# Shaping a minibinder against a clostridial HEPN-domain protein

Our target was a RiboL-PSP-HEPN domain-containing protein from Clostridium, possibly just one domain of it. The site was a mostly helical surface with a loop at one end.

Target sequence: MNKLQEIMEWYKLTIESQRVTLKILNFAPEVVPLDSSLAEYTLSQAKRILLKAENELNDLTVLSLVSVFEQSLLDHLKDLSKEAIEKEEKTLSKSVLKYALKNSDRWHFRDVLDIFKSVLNTELVGSVKQVYDYRNWVAHGKKETTSITKIDPELAYNRLNEFLGRLGK

Starting minibinder, 64 residues: MARILADFAVEQALYIAEARSALDSGNNPKAASTVERQREFTTEVLEGLERGDPSVVSRWRRRR

Predicted structure:
Amino acid sequence: MNKLQEIMEWYKLTIESQRVTLKILNFAPEVVPLDSSLAEYTLSQAKRILLKAENELNDLTVLSLVSVFEQSLLDHLKDLSKEAIEKEEKTLSKSVLKYALKNSDRWHFRDVLDIFKSVLNTELVGSVKQVYDYRNWVAHGKKETTSITKIDPELAYNRLNEFLGRLGK
Amino acid sequence: MARILADFAVEQALYIAEARSALDSGNNPKAASTVERQREFTTEVLEGLERGDPSVVSRWRRRR
Repeated sequence: MNKLQEIMEWYKLTIESQRVTLKILNFAPEVVPLDSSLAEYTLSQAKRILLKAENELNDLTVLSLVSVFEQSLLDHLKDLSKEAIEKEEKTLSKSVLKYALKNSDRWHFRDVLDIFKSVLNTELVGSVKQVYDYRNWVAHGKKETTSITKIDPELAYNRLNEFLGRLGK
Repeated sequence: MARILADFAVEQALYIAEARSALDSGNNPKAASTVERQREFTTEVLEGLERGDPSVVSRWRRRR
């Protein structure tokens, strides 16, 4: 199972546990054991905590998906760069490749995605850029006033997984 | 089962709130580590359920 699938399984388990617990609180609160963590709260407080958590979980899942995707893609590029350096016979070209690899910690991820336009279609690259832009908006506290296309976890997963799948990951 | 479900949901909600708070304060490393711990918690609970361990959440909380 790939790392993106592991995140989606975690998300699905967590979101379903939240939803089932909310149903119990709405329809059969008496079945909640008094020694559970829910006993610390009034019924209204417990519902509010779980509803807020459900709303926030989607964004945290997208953050996790993008983080794993970024690392996977950068690792792939570093491996490709090392292979190209080993096979390169021209001294100047080898030095240029070594310089790029040495500076990989300064690569901007949107620029990294553009590298793959040479092997992937522009629409797929653009769709992944939308996921990345949404993640940045969430990570910066949603402070910008720009129109951001909302990305839920399933949409993020499908786009990121397709991208990696086309690269043989 | 009802106790483990309730404990799991509350602990997940607490991690989610902690991660949101870290993002709001600009502490992205803390948000990332909080989500990492949250995923580890999920794995521990699944393994505990496979072992038939009804106190897995309580033990996780004591090991923090």

The binder's first helix ran from the target's loop, around P33 and S37, to a hydrophobic patch at L57, L60 and L63. Its second helix covered target W10 and L13. Every structure and outcome here was computed, and experiments might tell a different story. Mutations always refer to the binder.

## Mutant 1

We began with L23->E, at a leucine that rested against target L63. The mutation was predicted to destabilize the complex severely, and no reliable pose emerged. Most likely, a charged carboxylate was a poor partner for a greasy leucine.

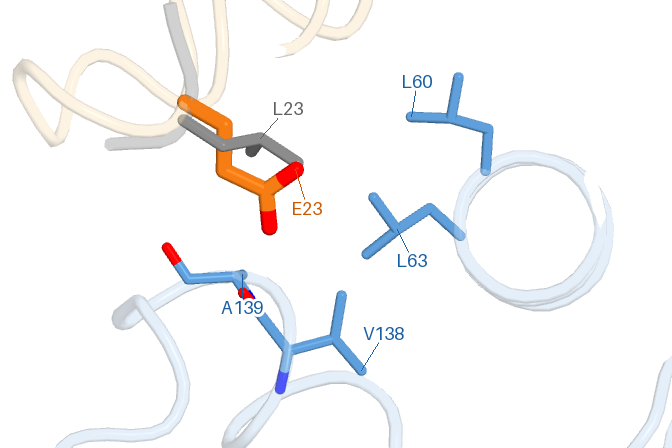
L23->E laid onto the earlier design's pose near L60 and L63, with the old side chain gray, the new one orange and target residues blue. Dashes in these pictures mark polar contacts in a single prediction; the discussion ignores those that don't recur across predictions.

## Mutant 2

Next came A9->F. The alanine sat against target T21, and its backbone hydrogen-bonded to target Q18. The modelled interaction got much weaker, with no trustworthy placement of the binder. An aromatic ring probably could not fit where the helices came so close.

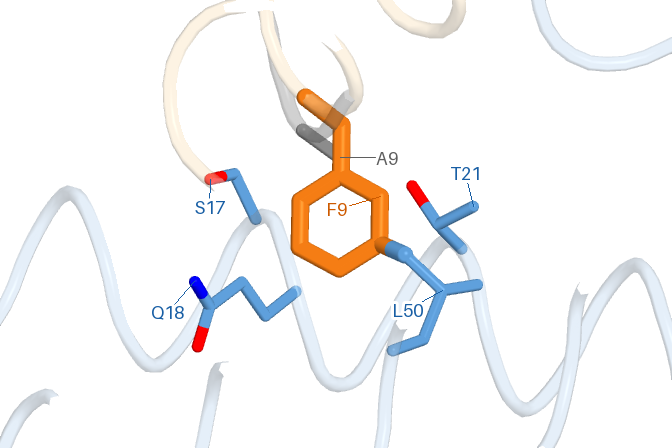
A9->F beside target S17, Q18, T21 and L50.

## Mutant 3

Here we had L5->M, A19->T, R20->K and R61->I. L5 lay on target S17 and V20, A19 touched target L60, R20 formed a salt bridge with target E56, and R61 hydrogen-bonded to target S37. The mutant ranked lower, and its pose was uncertain. Isoleucine could not supply arginine's hydrogen bond, but any of the mutations might have contributed.

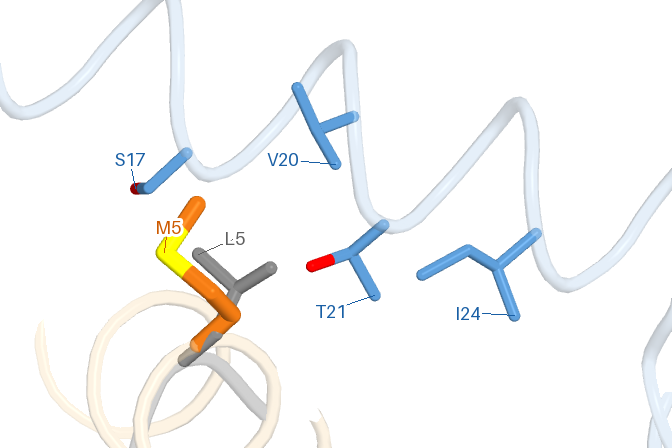
L5->M near target S17, V20 and T21.

## Mutant 4

Now consider D7->E, A19->K, L46->I and R61->K. D7 and R61 hydrogen-bonded to target S37, while A19 and L46 met target L60 and L13, respectively. This was expected to be a far weaker binder, and it had no dependable pose. Perhaps the longer glutamate overshot the serine, or lysine sat badly against leucine.

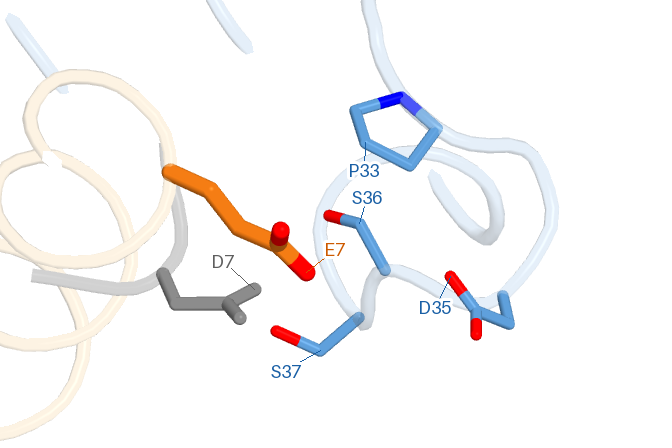
D7->E with target D35, S36 and S37.

## Mutant 5

This mutant combined Q12->F, A13->S, L14->F and R39->M. Q12 hydrogen-bonded to target T14, and R39 leaned on target W10. A13 only grazed the target around I49 and A53, as L14 did at Y41. The modelled interaction weakened, leaving the pose in doubt. Losing glutamine's hydrogen bond was one possible cause among several.

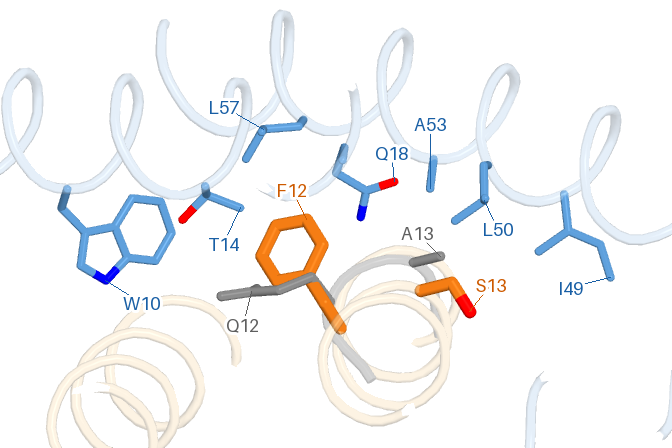
Q12->F and A13->S near target W10, T14, I49 and A53.

## Mutant 6

What about L46->I alone, at the contact with target L13? The ranking was essentially unchanged, and we kept the starting design. Isoleucine only brushed L13, so snug packing here seemed dispensable. That also suggested the trouble in mutant 4 involved its other mutations.

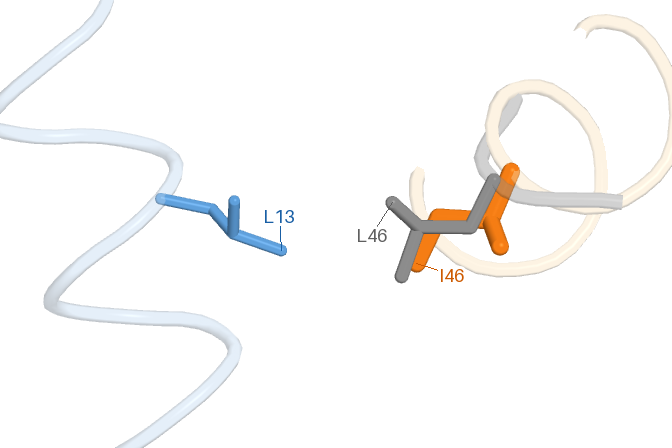
L46->I next to target L13.

## Mutant 7

We returned to the leucine facing target L63, with L23->N. The design ranked far lower and could not be placed with confidence. Asparagine carries no charge, so the problem it shared with glutamate was probably the loss of hydrophobic contact.

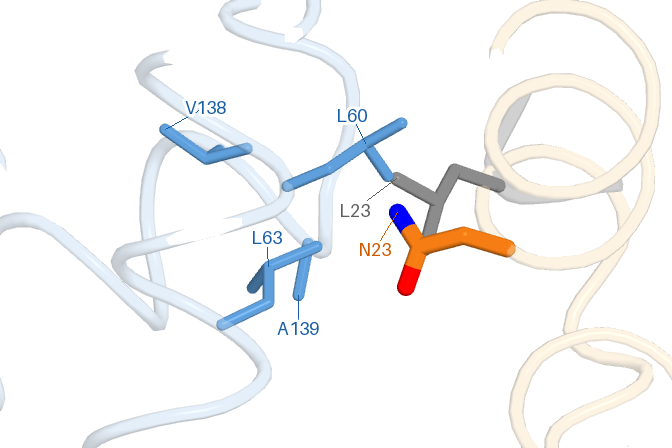
L23->N near target L60, L63, V138 and A139.

## Mutant 8

R20->Q replaced the arginine that lay against target E56 and paired with its charge. This was predicted to stabilize the complex greatly, and it became the running best.

Glutamine still touched E56, without the salt bridge, and binder R3 gained contact with target S36. The contacts did not really explain so large a gain. Exposed salt bridges often contribute little, and the shorter side chain may have let the helix settle better.

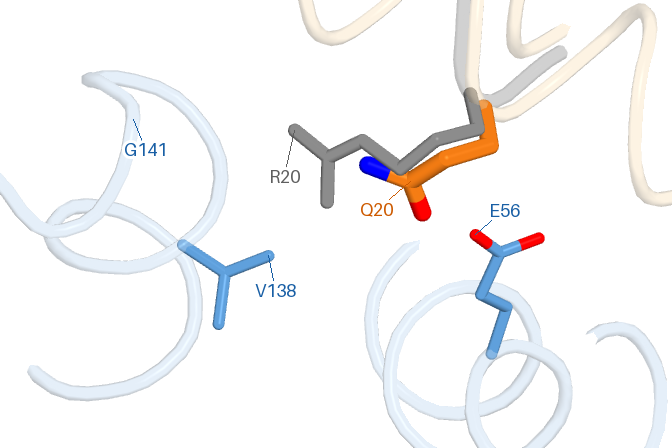
R20->Q with target E56, V138 and G141.

## Mutant 9

On that background came D7->A, A13->G, I16->L and L23->F. D7 held target S37 through both backbone and side chain, and A13 made only glancing contacts. I16 nestled among target A53, E56, L57 and L60, and L23 met target L63.

The modelled interaction got far weaker, with no credible pose. Alanine could not make aspartate's hydrogen bonds, and glycine tends to loosen helices, but the causes could not be separated.

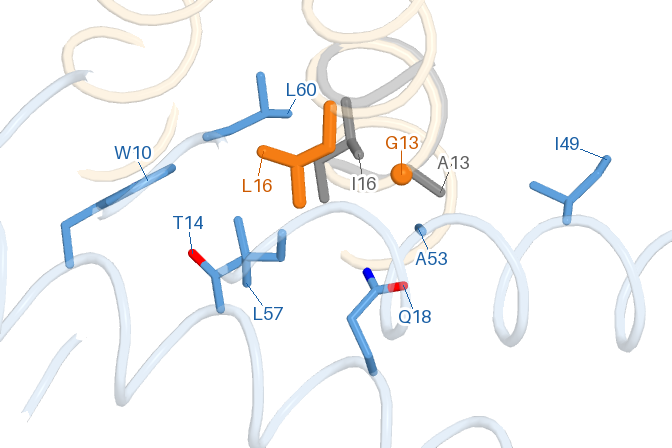
I16->L and A13->G laid onto the earlier design's pose near target A53, L57 and L60.

## Mutant 10

Take A2->L, A6->V, A9->G and N28->D. A6 touched target L38, and A9 met target Q18 and T21. A2 skimmed target V31 and P33, and N28 skimmed target A139. Together they ranked below the running best.

L2 now reached target I24 and V31, and V6 met I24 instead of L38. G9 kept the backbone hydrogen bond but lost T21, and D28 remained peripheral. Binder L5 let go of target S17 and V20, and binder R3 of target S36. The start of the helix may have shifted, trading away useful contacts.

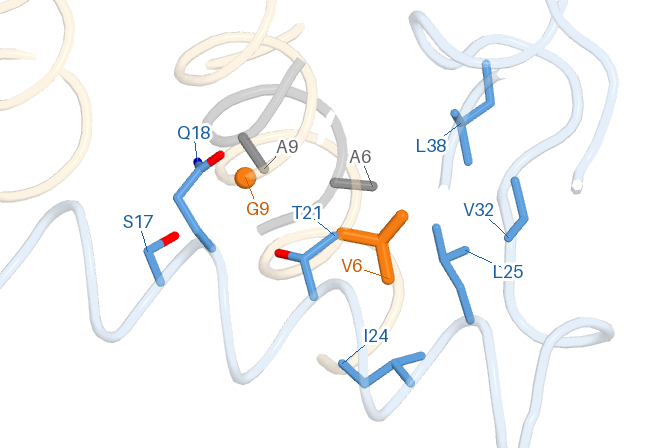
A9->G and A6->V near target Q18, T21, I24 and L38.

## Mutant 11

Then came R3->W, L14->F, Q20->K and R39->F. In the running best, R3 lay along the target loop and formed a salt bridge with its D35. L14 grazed target Y41, Q20 touched target E56, and R39 covered target I7 and W10. A much weaker binder was expected, and no firm pose was found. Removing the charge opposite D35 was one plausible contributor.

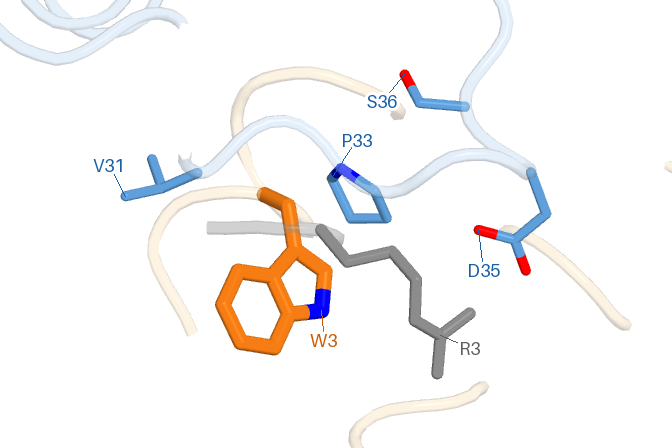
R3->W beside target P33, D35 and S36.

## Mutant 12

This set was R3->M, Q12->F, R39->W and T42->S. R3 paired with target D35, Q12 rested on target T14, and R39 and T42 both met target W10, the threonine with a hydrogen bond. The set was predicted to be strongly destabilizing, and the pose was unresolved. Disturbing both the loop and the W10 contacts may have been too much.

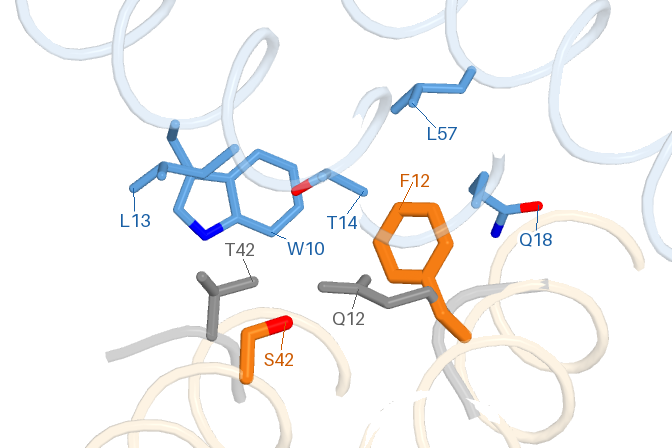
Q12->F and T42->S near target W10, L13 and T14.

## Mutant 13

L5->I changed only the branching of a side chain lying on target S17 and V20. The modelled interaction got weaker.

Isoleucine kept both partners. However, binder A9 exchanged its backbone hydrogen bond to target Q18 for packing against S17 and Q18, and binder R3 lost target S36. Branching near the backbone may have nudged the helix, though these changes offered no clear explanation.

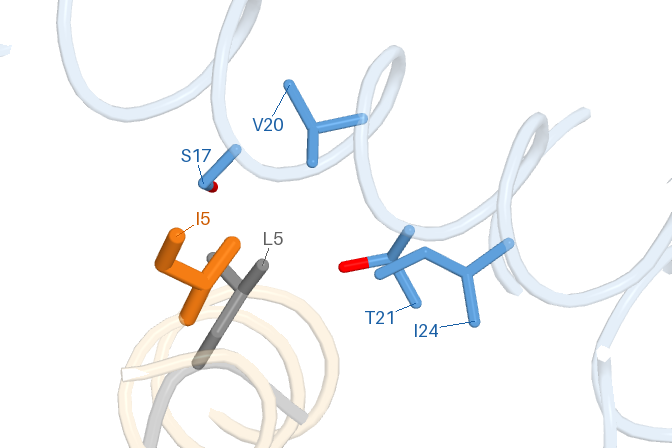
L5->I with target S17, V20, T21 and I24.

## Mutant 14

A31->V enlarged a second-helix residue with no consistent target contact. Predicted stability hardly moved, so the running best stayed.

Valine just reached target L60 and L63. Binder A9 gained target S17, and binder R39 formed a salt bridge with target E6, while binder T42 lost its hydrogen bond to target W10. Gains and losses may have cancelled.

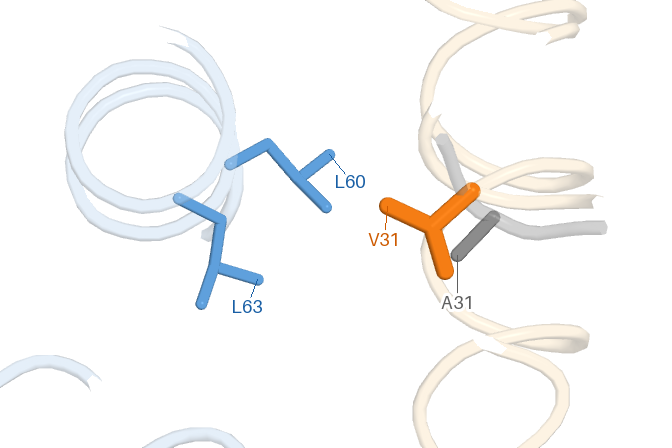
A31->V near target L60 and L63.

## Mutant 15

Here the mutations were R3->K, A13->K, L14->H and R39->Y. The arginines engaged the target's loop and its I7 and W10, respectively, while A13 and L14 touched the target only lightly. The mutant ranked much lower, without a convincing pose. Lysine at 13 might have been crowded against target I49, L50 and A53, though it was never tested alone.

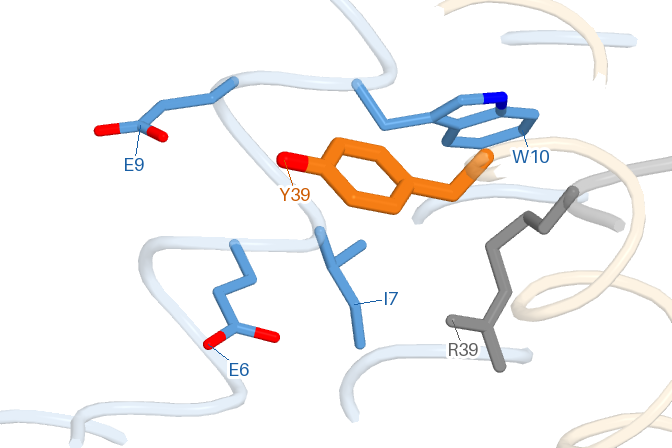
R39->Y beside target E6, I7, E9 and W10.

## Mutant 16

Next we had R3->Y, A13->V, I16->L and L46->T. R3 paired with target D35, A13 skirted target A53, I16 sat in the patch around target L57, and L46 met target L13. The modelled interaction weakened sharply, and the binder's position was unclear. Leucine may have fitted isoleucine's niche poorly, but the other mutations were suspects too.

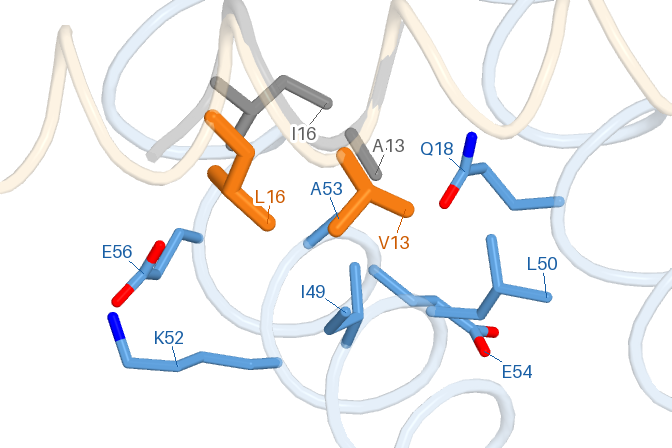
I16->L and A13->V laid onto the earlier design's pose near target I49, A53 and E56.

## Mutant 17

Q12->M, A13->W, V35->L and Q38->I came together. Q12 touched target T14, A13 lay close to target Q18 and I49, and V35 and Q38 flanked target W10. We obtained a design expected to bind far more weakly, with no reliable pose. Tryptophan in alanine's space was a plausible, unproven source of crowding.

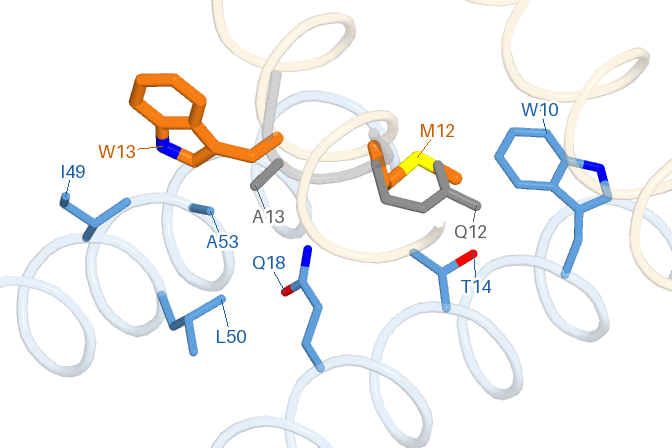
A13->W and Q12->M near target T14, Q18, I49 and A53.

## Mutant 18

Now take A6->E, D7->K, A9->Y and T42->Y. A6 met target L38, D7 gripped target S37, A9 lay against target Q18 and T21, and T42 hydrogen-bonded to target W10. The combination was predicted to destabilize the complex heavily, and its pose was doubtful. Tyrosine at 9 echoed the earlier phenylalanine, although reversing the charge at 7 could also have mattered.

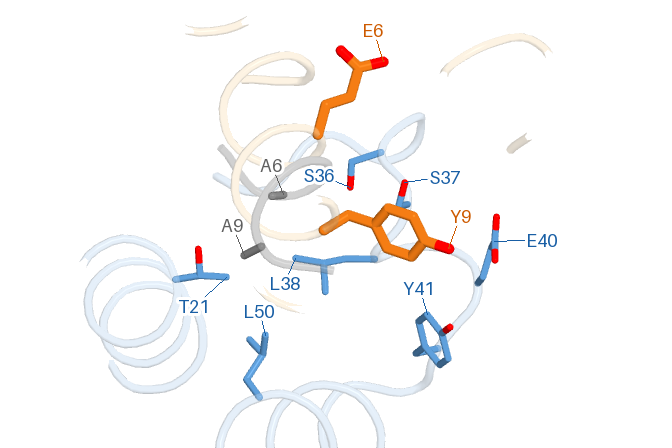
A9->Y and A6->E laid onto the earlier design's pose near target T21, L38 and L50.

## Mutant 19

This mutant carried I4->V, A6->V, L14->R and Q38->A. I4 had no regular partner, A6 touched target L38, L14 grazed target Y41, and Q38 rested on target W10. The modelled interaction got stronger, making this the running best.

R14 formed a salt bridge with target E40 and a hydrogen bond with Y41. V6 spanned target T21 and L38, A38 still touched W10, and V4 stayed off the interface. Binder Q12 gained a hydrogen bond to target W10, while binder I16 lost target E56. Binder A9 gave up target T21 and its backbone hydrogen bond, packing against target S17 and Q18 instead.

Arginine's new polar contacts were an appealing explanation, but no mutation was isolated. Remember that A6->V also appeared in mutant 10, which ranked lower.

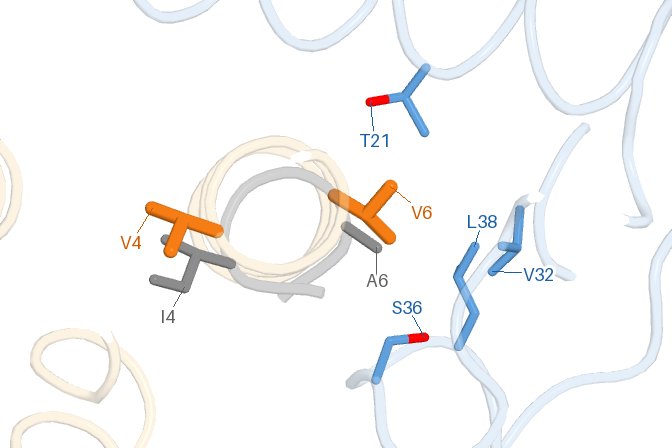
A6->V and I4->V near target T21, V32, S36 and L38.

## What the predictions favored

The best design overall was mutant 19, carrying R20->Q together with I4->V, A6->V, L14->R and Q38->A. It ranked far above the start, with a confidently predicted interface.

Final sequence: MARVLVDFAVEQARYIAEAQSALDSGNNPKAASTVERAREFTTEVLEGLERGDPSVVSRWRRRR

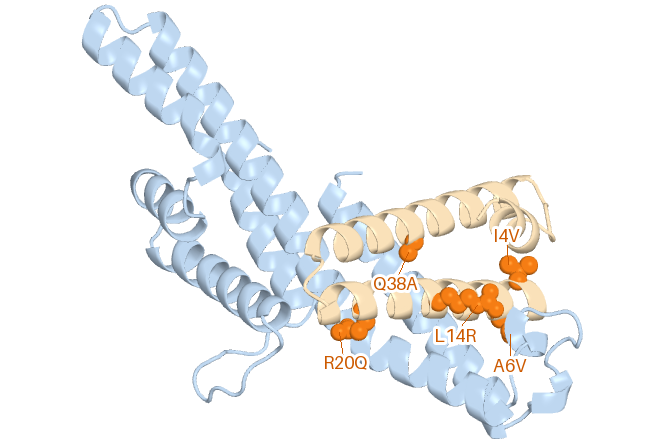
The final complex, with the target pale blue, the binder pale orange and side chains that differ from the start as orange spheres.

So what did this target want? Single mutations gave the clearest guidance. The predictions favored hydrophobic leucine at binder position 23 against target L63, small alanine at 9 beside target Q18, leucine over isoleucine at 5, and glutamine over arginine at 20, despite the acidic target E56 next door. Positions 31 and 46 tolerated modest hydrophobic swaps.

The remaining advice rested on modelled contacts and combined mutations. The first helix carried most of the interface, with nonpolar V6 and V10 on target L38, F8 on target L13, and I16 and A19 on target L60. Polar partners suited the loop region: binder R3 for target D35, D7 and R61 for target S37, and R14 for target E40 and Y41. Binder Q12, V35, A38, R39 and T42 surrounded target W10.

The predictions favored preserving that arrangement and avoiding polar residues at 23, aromatic rings at 9 and, less certainly, bulk at 13 or replacement of R3 and D7.